The target is a DUF4258 domain-containing protein from Cyanophyceae.

Target sequence: MQEVSYNPVHCIRQTEEPEILVNFILSHHAEEKIIQRQISLKILQDILNNPEQILEEDGLKVYQGTFVAINNKTYLLRIYINDLVEPQKIVTLYVTSKLRKYRQLSNES

Starting binder sequence: NNGEKYIYRFMILRWRNEKTGKKLYFVIIIERIGNKRSATLYLLDEDDNTILKEIEKLDIGPGDDEEEIIQKLIDRAREIAKKELGLQ

Predicted structure:
């Protein structure tokens, strides 16, 4: 993420260097879950890049957001991330229809 | 099953021309199908992250340095961004 708070004469902001917005590796388990649940790359990218909430559970970050599945039902995708390594690692994920449970019980601020 | 395709890693990159506010987004995806790995650079729609175009795909062979291959794709994206955004 780039901010305009950097030095105004900073040619770096006008250089050809990218911002790295998302950089994740997937555990084998997370890869299998994505395939099994038919989670599209678009849905994964959207939630990882712009999660509705980021929570903490058992030492992991949980990026979560909603999506509409092929059956036109709305589900919550919860993605467990180890952010203590670089690149950050997606450890596992799951899909649930219990939207209110996880959003209300998650200590939202 | 060695025939299954899975995404091993992905990176979302953005270039921005600060003078014009124009932006370009890319994703680099590393996939494995069986015992083959490849890295693909895609152009993304900035509004909904839809893949608009496949730019370049590189095979990752045994002994290849994955980070070097990723850097090659970043360099390709940089050249596209410079051209399309008018970067100096």
């Amino acid at each position: 993420m780039q901010e305009v708070s950097y030095n105004p004469v900073h040619c770096i902001r006008q250089t050809e260097e990218p911002e790295i917005l998302v950089n994740f590796i997937l555990s084998h388990h997370a890869e299998e879950k994505i395939i099994q649940r038919q989670i599209s790359l678009k849905i994964l990218q959207d939630i990882l890049n712009n999660p509705e909430q980021i929570l903490e559970e058992d030492g992991l970050k949980v990026y979560q957001g909603t999506f509409v599945a092929i059956n036109n039902k709305t589900y919550l995708l919860r993605i467990y991330i180890n952010d203590l390594v670089e690149p950050q690692k997606i450890v596992t994920l799951y899909v649930t229809s219990k939207l209110r449970k996880y959003r209300q019980l998650s200590n939202e601020s | 099953n060695n025939g299954e395709k899975y995404i091993y890693r992905f990176m979302i990159l953005r270039w921005r021309n600060e003078k014009t506010g124009k932006k370009l987004y890319f994703v680099i995806i590393i996939e494995r199908i069986g015992n083959k790995r490849s890295a693909t650079l895609y152009l993304l729609d900035e509004d909904d992250n839809t893949i608009l175009k496949e730019i370049e795909k590189l095979d990752i062979g045994p002994g290849d340095d994955e980070e070097e291959i990723i850097q090659k794709l970043i360099d390709r994206a940089r050249e596209i961004a410079k051209k399309e955004l008018g970067l100096q």

Every complex described here is a computed model, and every binding outcome is a prediction from such models rather than a measurement.

The first variant changes the binder from V to Y at position 27 and R to Y at position 78. Predicted binding is about the same, so the starting design remains the current lead. On the binder's second strand, V27 only grazes target Q45, whereas the longer tyrosine hydrogen bonds to it and rests against target L41. On the binder's helix, Y78 lies against target T15 and E16 but loses arginine's hydrogen bond to the E16 backbone and salt bridge with target E17. The gains and losses may cancel.

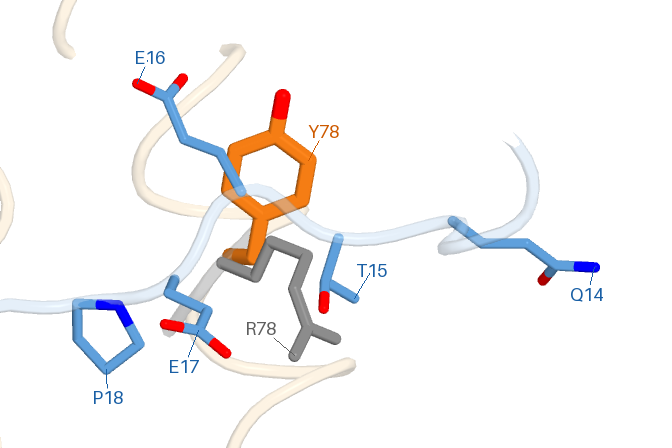
R to Y at position 78, with the old side chain gray, the new one orange and target Q14 through P18 blue. Dashes in these pictures mark polar contacts in a single prediction; a bond that most other predictions lack is treated as absent in the text.

Mutating L to A at position 13 makes predicted binding much weaker. This leucine, on the binder's first strand, sits against target P18 and I20, both nonpolar. Alanine is probably too short to cover them, though the variant cannot be placed reliably on the target.

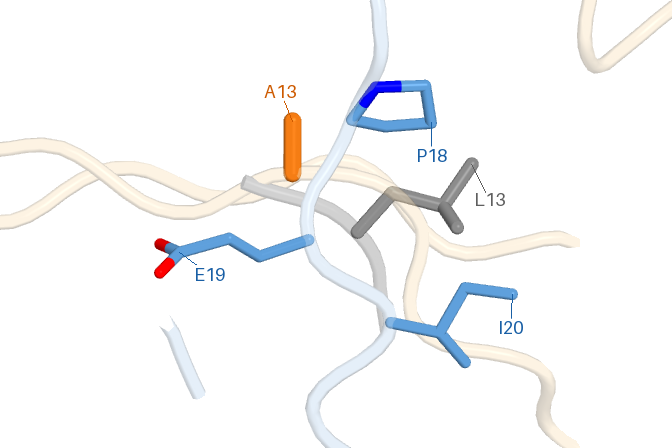
L to A at position 13, overlaid on the earlier pose beside target P18, E19 and I20.

With L to K at position 13, predicted binding is again much weaker, and no dependable pose emerges. Lysine has the reach that alanine lacks, but its charged tip presumably suits target P18 and I20 poorly.

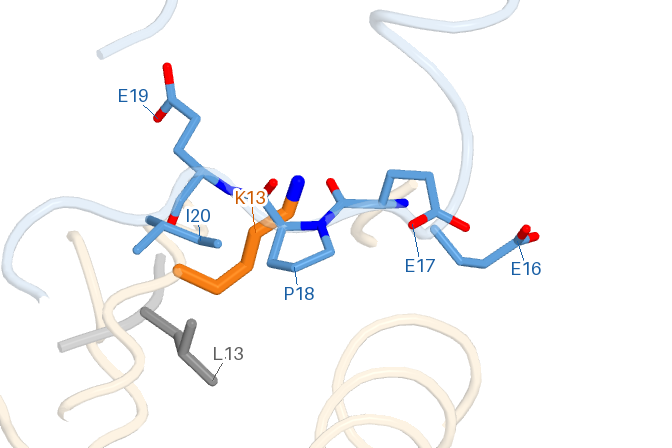
L to K at position 13, overlaid on the earlier pose beside target E16 through I20.

The next variant pairs W to R at position 15 with Q to L at position 88, and predicted binding is far weaker. In the current lead, W15 on the first strand covers target E16, E17 and P18 and hydrogen bonds to the E16 backbone, while the terminal Q88 only brushes target Q14 and E16. Losing the broad aromatic ring is the likelier cause, but the mutations are not separated and the new contacts are uncertain.

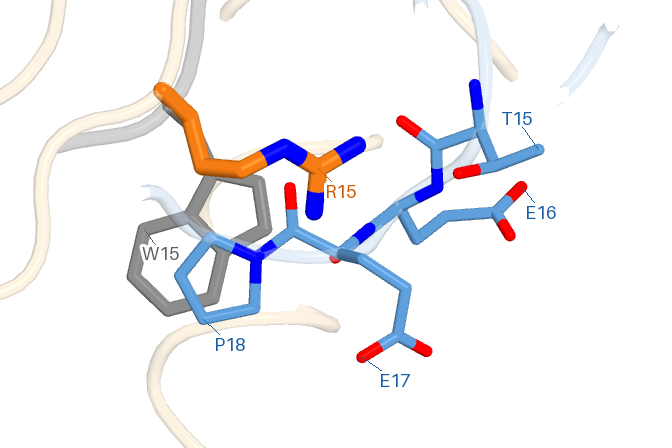
W to R at position 15, superimposed on the earlier pose near target T15 through P18.

Combining K to I at position 5 with R to W at position 78 gives much weaker predicted binding. Binder K5, on the first strand, scarcely reaches target I35. Tryptophan cannot reproduce the salt bridge from binder R78 to target E17, but neither can the tyrosine tolerated earlier. Without a trustworthy pose, the contacts leave this drop unexplained.

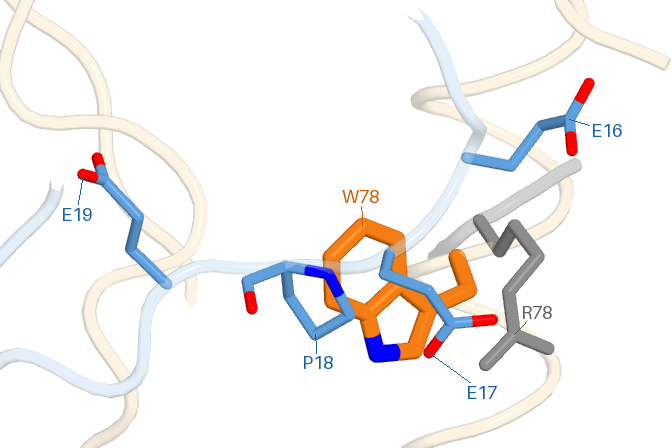
R to W at position 78, superimposed on the earlier pose near target E16 through E19.

Predicted binding is far weaker for L to R at position 13. Arginine might seem a match for the nearby target glutamates, yet the model finds no convincing arrangement. As with lysine, charge appears to be a poor substitute for leucine's nonpolar contact with target P18 and I20.

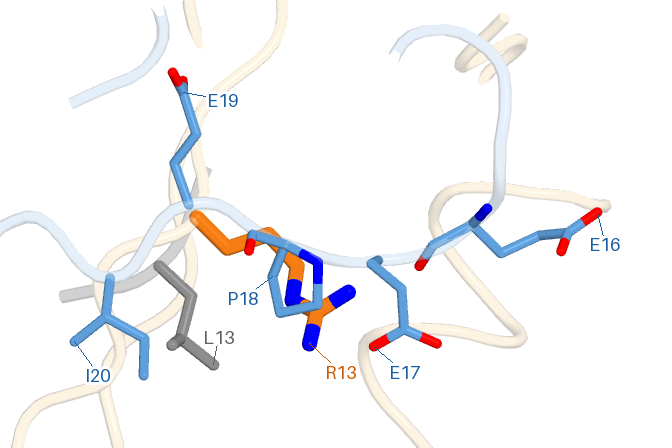
L to R at position 13, overlaid on the earlier pose beside target E16 through I20.

Two mutations, K to W at position 5 and L to W at position 13, together leave predicted binding much weaker. The binder's placement becomes uncertain. Tryptophan is hydrophobic but may be too bulky for leucine's place against target P18 and I20, although the change at position 5 could also contribute.

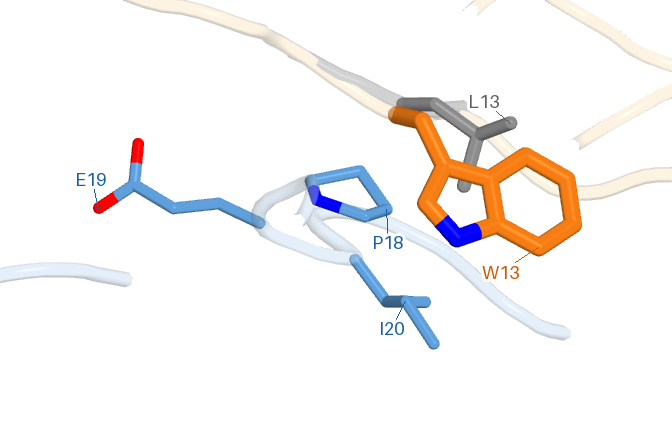
L to W at position 13, superimposed on the earlier pose near target P18, E19 and I20.

Changing L to Y at position 44 results in much weaker predicted binding. This third-strand leucine hardly meets target Q45, so lost contact explains little, and the variant has no reliable pose. The larger ring may disturb the binder's own packing.

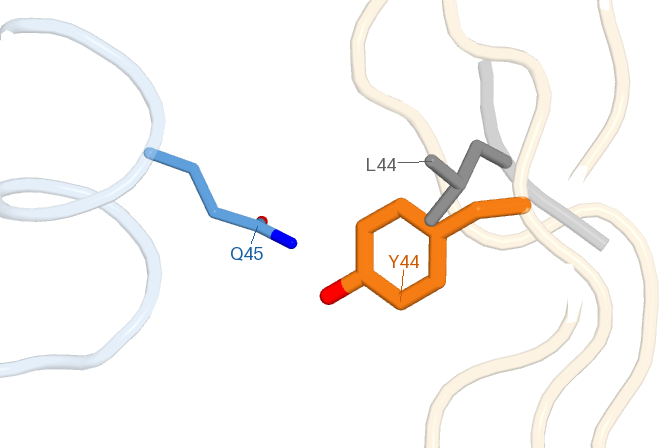
L to Y at position 44, shown with target Q45.

A variant with Y to R at position 6 and Y to E at position 8 has much stronger predicted binding and becomes the current lead. Both positions lie on the first strand. Binder Y6 rests on target E31 and I35, whereas R6 lies against target H28. Position 8 keeps its backbone hydrogen bond with target L26, a bond that needs no particular side chain.

Between them, binder I7 gains contact with target L26 and E31, and its backbone hydrogen bonds to E31. Elsewhere, binder M11, I29 and D48 lose their respective contacts with target I20, L41 and K42. This end of the strand may now sit better, but neither mutation can be credited alone.

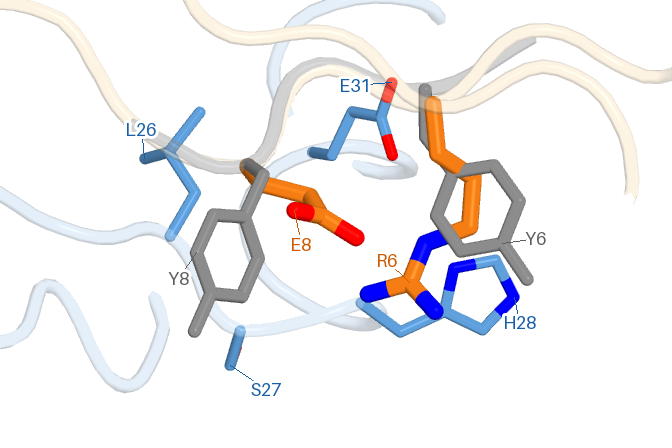
Y to R at position 6 and Y to E at position 8, with the old binder overlaid on the new pose near target L26, H28 and E31.

Adding R to N at position 9 and L to M at position 87 makes predicted binding weaker. On the first strand, N9 keeps a hydrogen bond to target N23 and adds one to the backbone of target F24, but gives up arginine's contact with target I25 and P87. Binder loop residue 87 only skims target T15 either way. Arginine's long side chain may therefore be worth more than the added hydrogen bond.

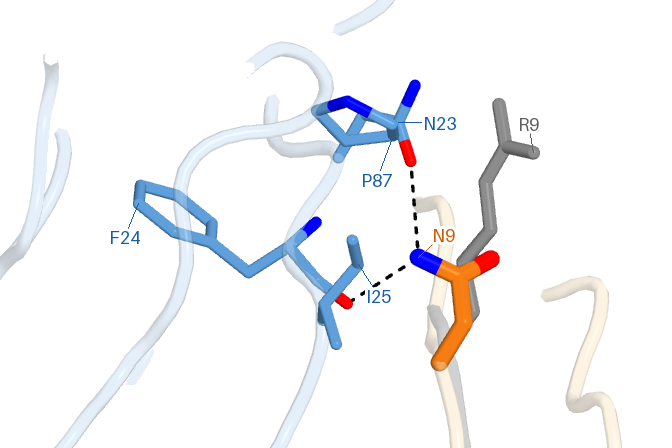
R to N at position 9, shown with target N23, F24, I25 and P87.

When M to S at position 11 accompanies L to R at position 13, predicted binding is far weaker. Binder M11 normally meets target N23, and L13 meets target P18 and I20, but neither replacement holds a consistent contact. The binder shifts, and its W15 stops packing against target E16 and E17. Since arginine at 13 is damaging alone in the starting design, serine's share is unclear.

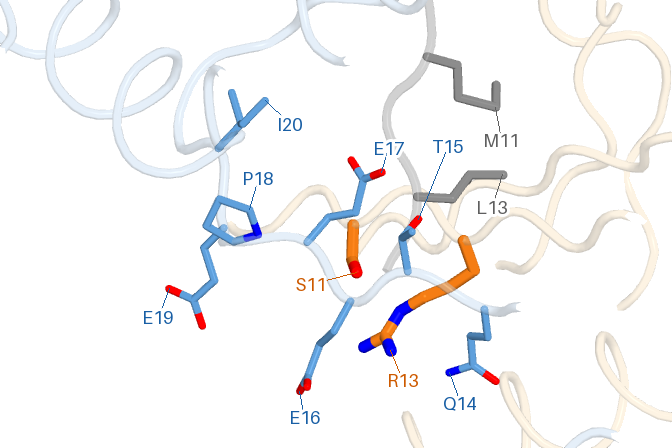
M to S at position 11 and L to R at position 13, shown with target Q14 through I20.

For L to R at position 44, predicted binding is much weaker. In the current lead, L44 touches target L41, while the variant cannot be positioned with confidence. Together with the tyrosine result, this suggests that larger, more polar side chains fit poorly here.

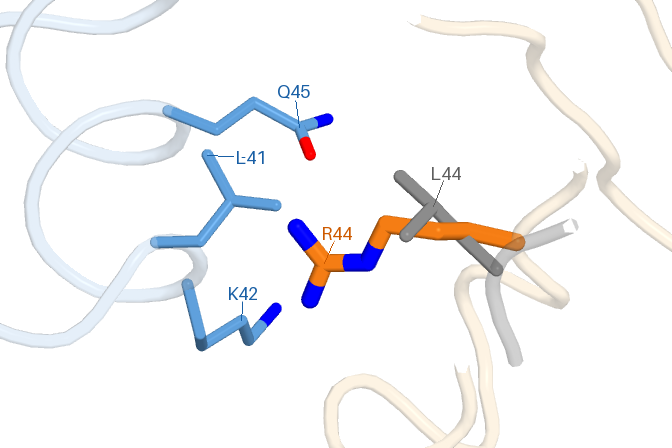
L to R at position 44, overlaid on the earlier pose beside target L41, K42 and Q45.

Predicted binding is essentially unchanged by R to I at position 16 with R to K at position 78, and neither is kept. On the first strand, I16 loses arginine's salt bridge with target E19 and just grazes target T15. Binder K78 preserves the salt bridge with target E17 and leans on E16 instead of hydrogen bonding to its backbone, while binder L87 gains contact with T15. The salt bridge from position 16 seems dispensable in this combination.

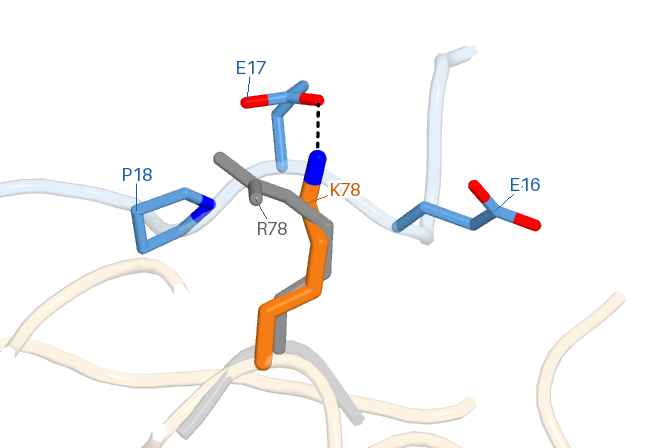
R to K at position 78, shown with target E16, E17 and P18.

Mutating N to L at position 49 gives stronger predicted binding, and this variant becomes the current lead. In a binder loop, asparagine touches target K42 and hydrogen bonds to target Q45. Leucine forfeits that bond but nestles against L41, K42 and Q45 on the target helix. The benefit probably comes from burying nonpolar surface, including the carbon portions of the lysine and glutamine side chains.

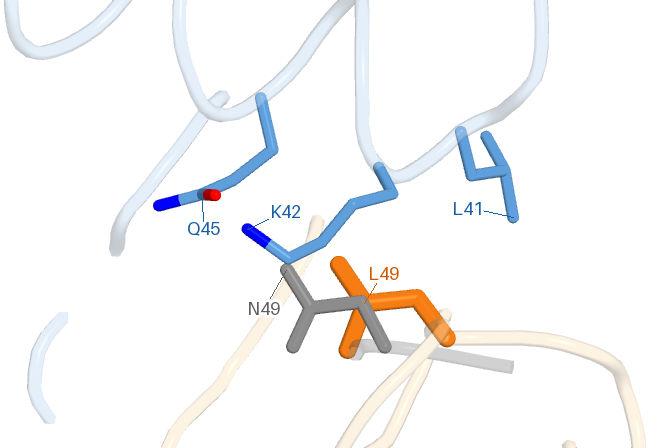
N to L at position 49, shown with target L41, K42 and Q45.

With I to W at position 12, predicted binding is much weaker. This first-strand residue keeps its backbone hydrogen bonds with target L21 and V22 and still touches V22 and Q45, but trades packing against L21 for target L41. Binder R6 gains contact with target E31 as binder I7 stops packing there, and binder F10 reaches target L48. These exchanges do not clearly explain so large a drop; the ring may crowd a space that suits isoleucine.

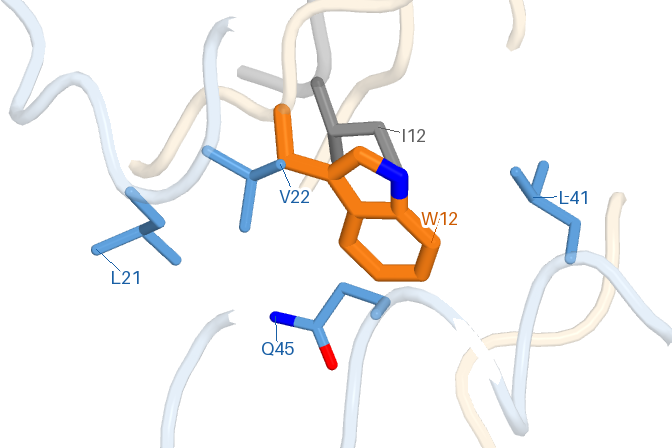
I to W at position 12, shown with target L21, V22, L41 and Q45.

Changing K to R at position 82 leaves predicted binding about level, so the current lead stands. On the binder's helix, arginine retains lysine's contact with target E16 and adds a salt bridge to it, while binder L87 picks up target T15. Surface salt bridges often contribute little because water competes for both charges, which may apply here.

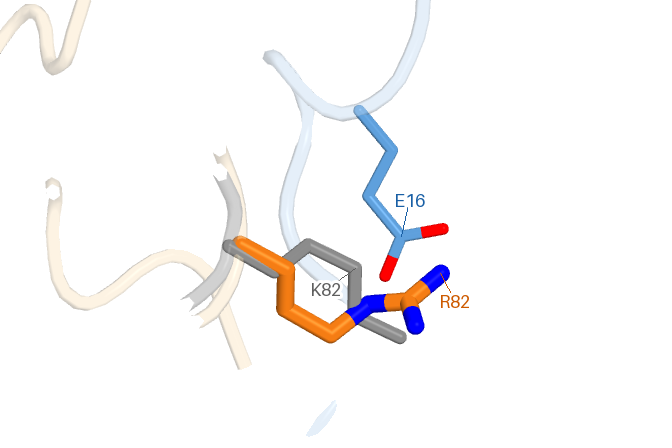
K to R at position 82, shown with target E16.

The mutation Q to M at position 88 makes no appreciable difference to predicted binding and is not carried forward. Glutamine only brushes target I12 and E16, and methionine only E16, so the binder's last residue probably contributes little either way.

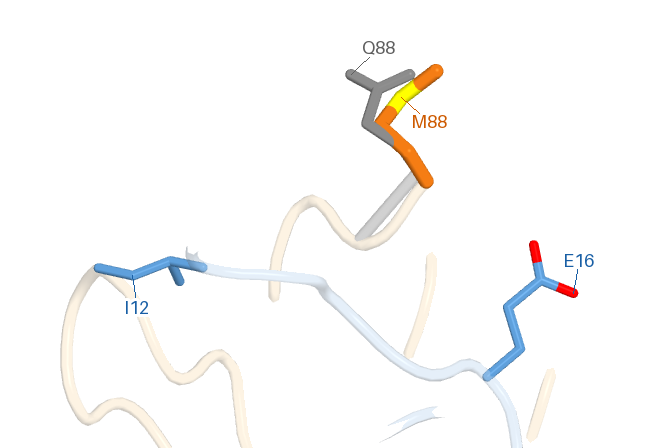
Q to M at position 88, shown with target I12 and E16.

The best design overall carries Y to R at position 6, Y to E at position 8 and N to L at position 49. Its predicted binding is much stronger than that of the starting design, and its interface is modelled with confidence.

Final binder sequence: NNGEKRIERFMILRWRNEKTGKKLYFVIIIERIGNKRSATLYLLDEDDLTILKEIEKLDIGPGDDEEEIIQKLIDRAREIAKKELGLQ

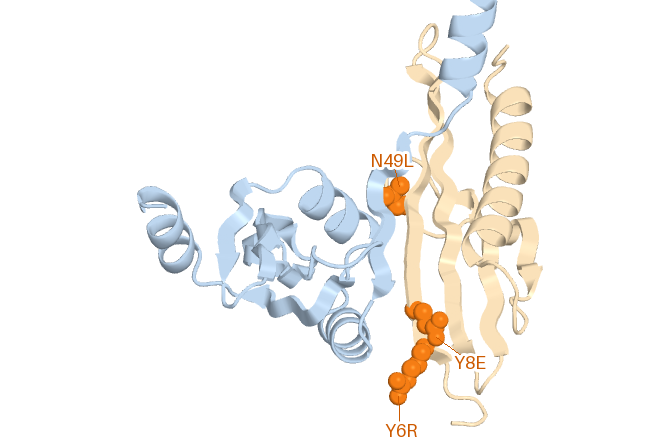
The final complex, with the target pale blue, the binder pale orange and side chains that differ from the start as orange spheres.

The predictions favor a binder whose first strand pairs with the target's strand from E19 to L26, through backbone hydrogen bonds at binder positions 8, 10, 12 and 14. Along that binder strand, they favor medium-sized hydrophobic side chains at 12 and 13, with isoleucine against target L21 and V22 and leucine against target P18 and I20. Binder R6 and E8 are preferred as a pair over two tyrosines. A long arginine at 9 and an aromatic tryptophan at 15 also appear worth keeping, though that evidence comes from paired mutations. Facing the target helix around L41, leucines are favored at binder positions 44 and 49.

Binder positions 16, 27, 78, 82 and 88 tolerate some substitutions without predicted gain. The changes to avoid are a tiny or positively charged side chain at 13, tryptophan at 12 and probably at 13, and tyrosine or arginine at 44. Across these variants, well-fitted nonpolar contact appears to do more for predicted binding than an extra hydrogen bond or salt bridge.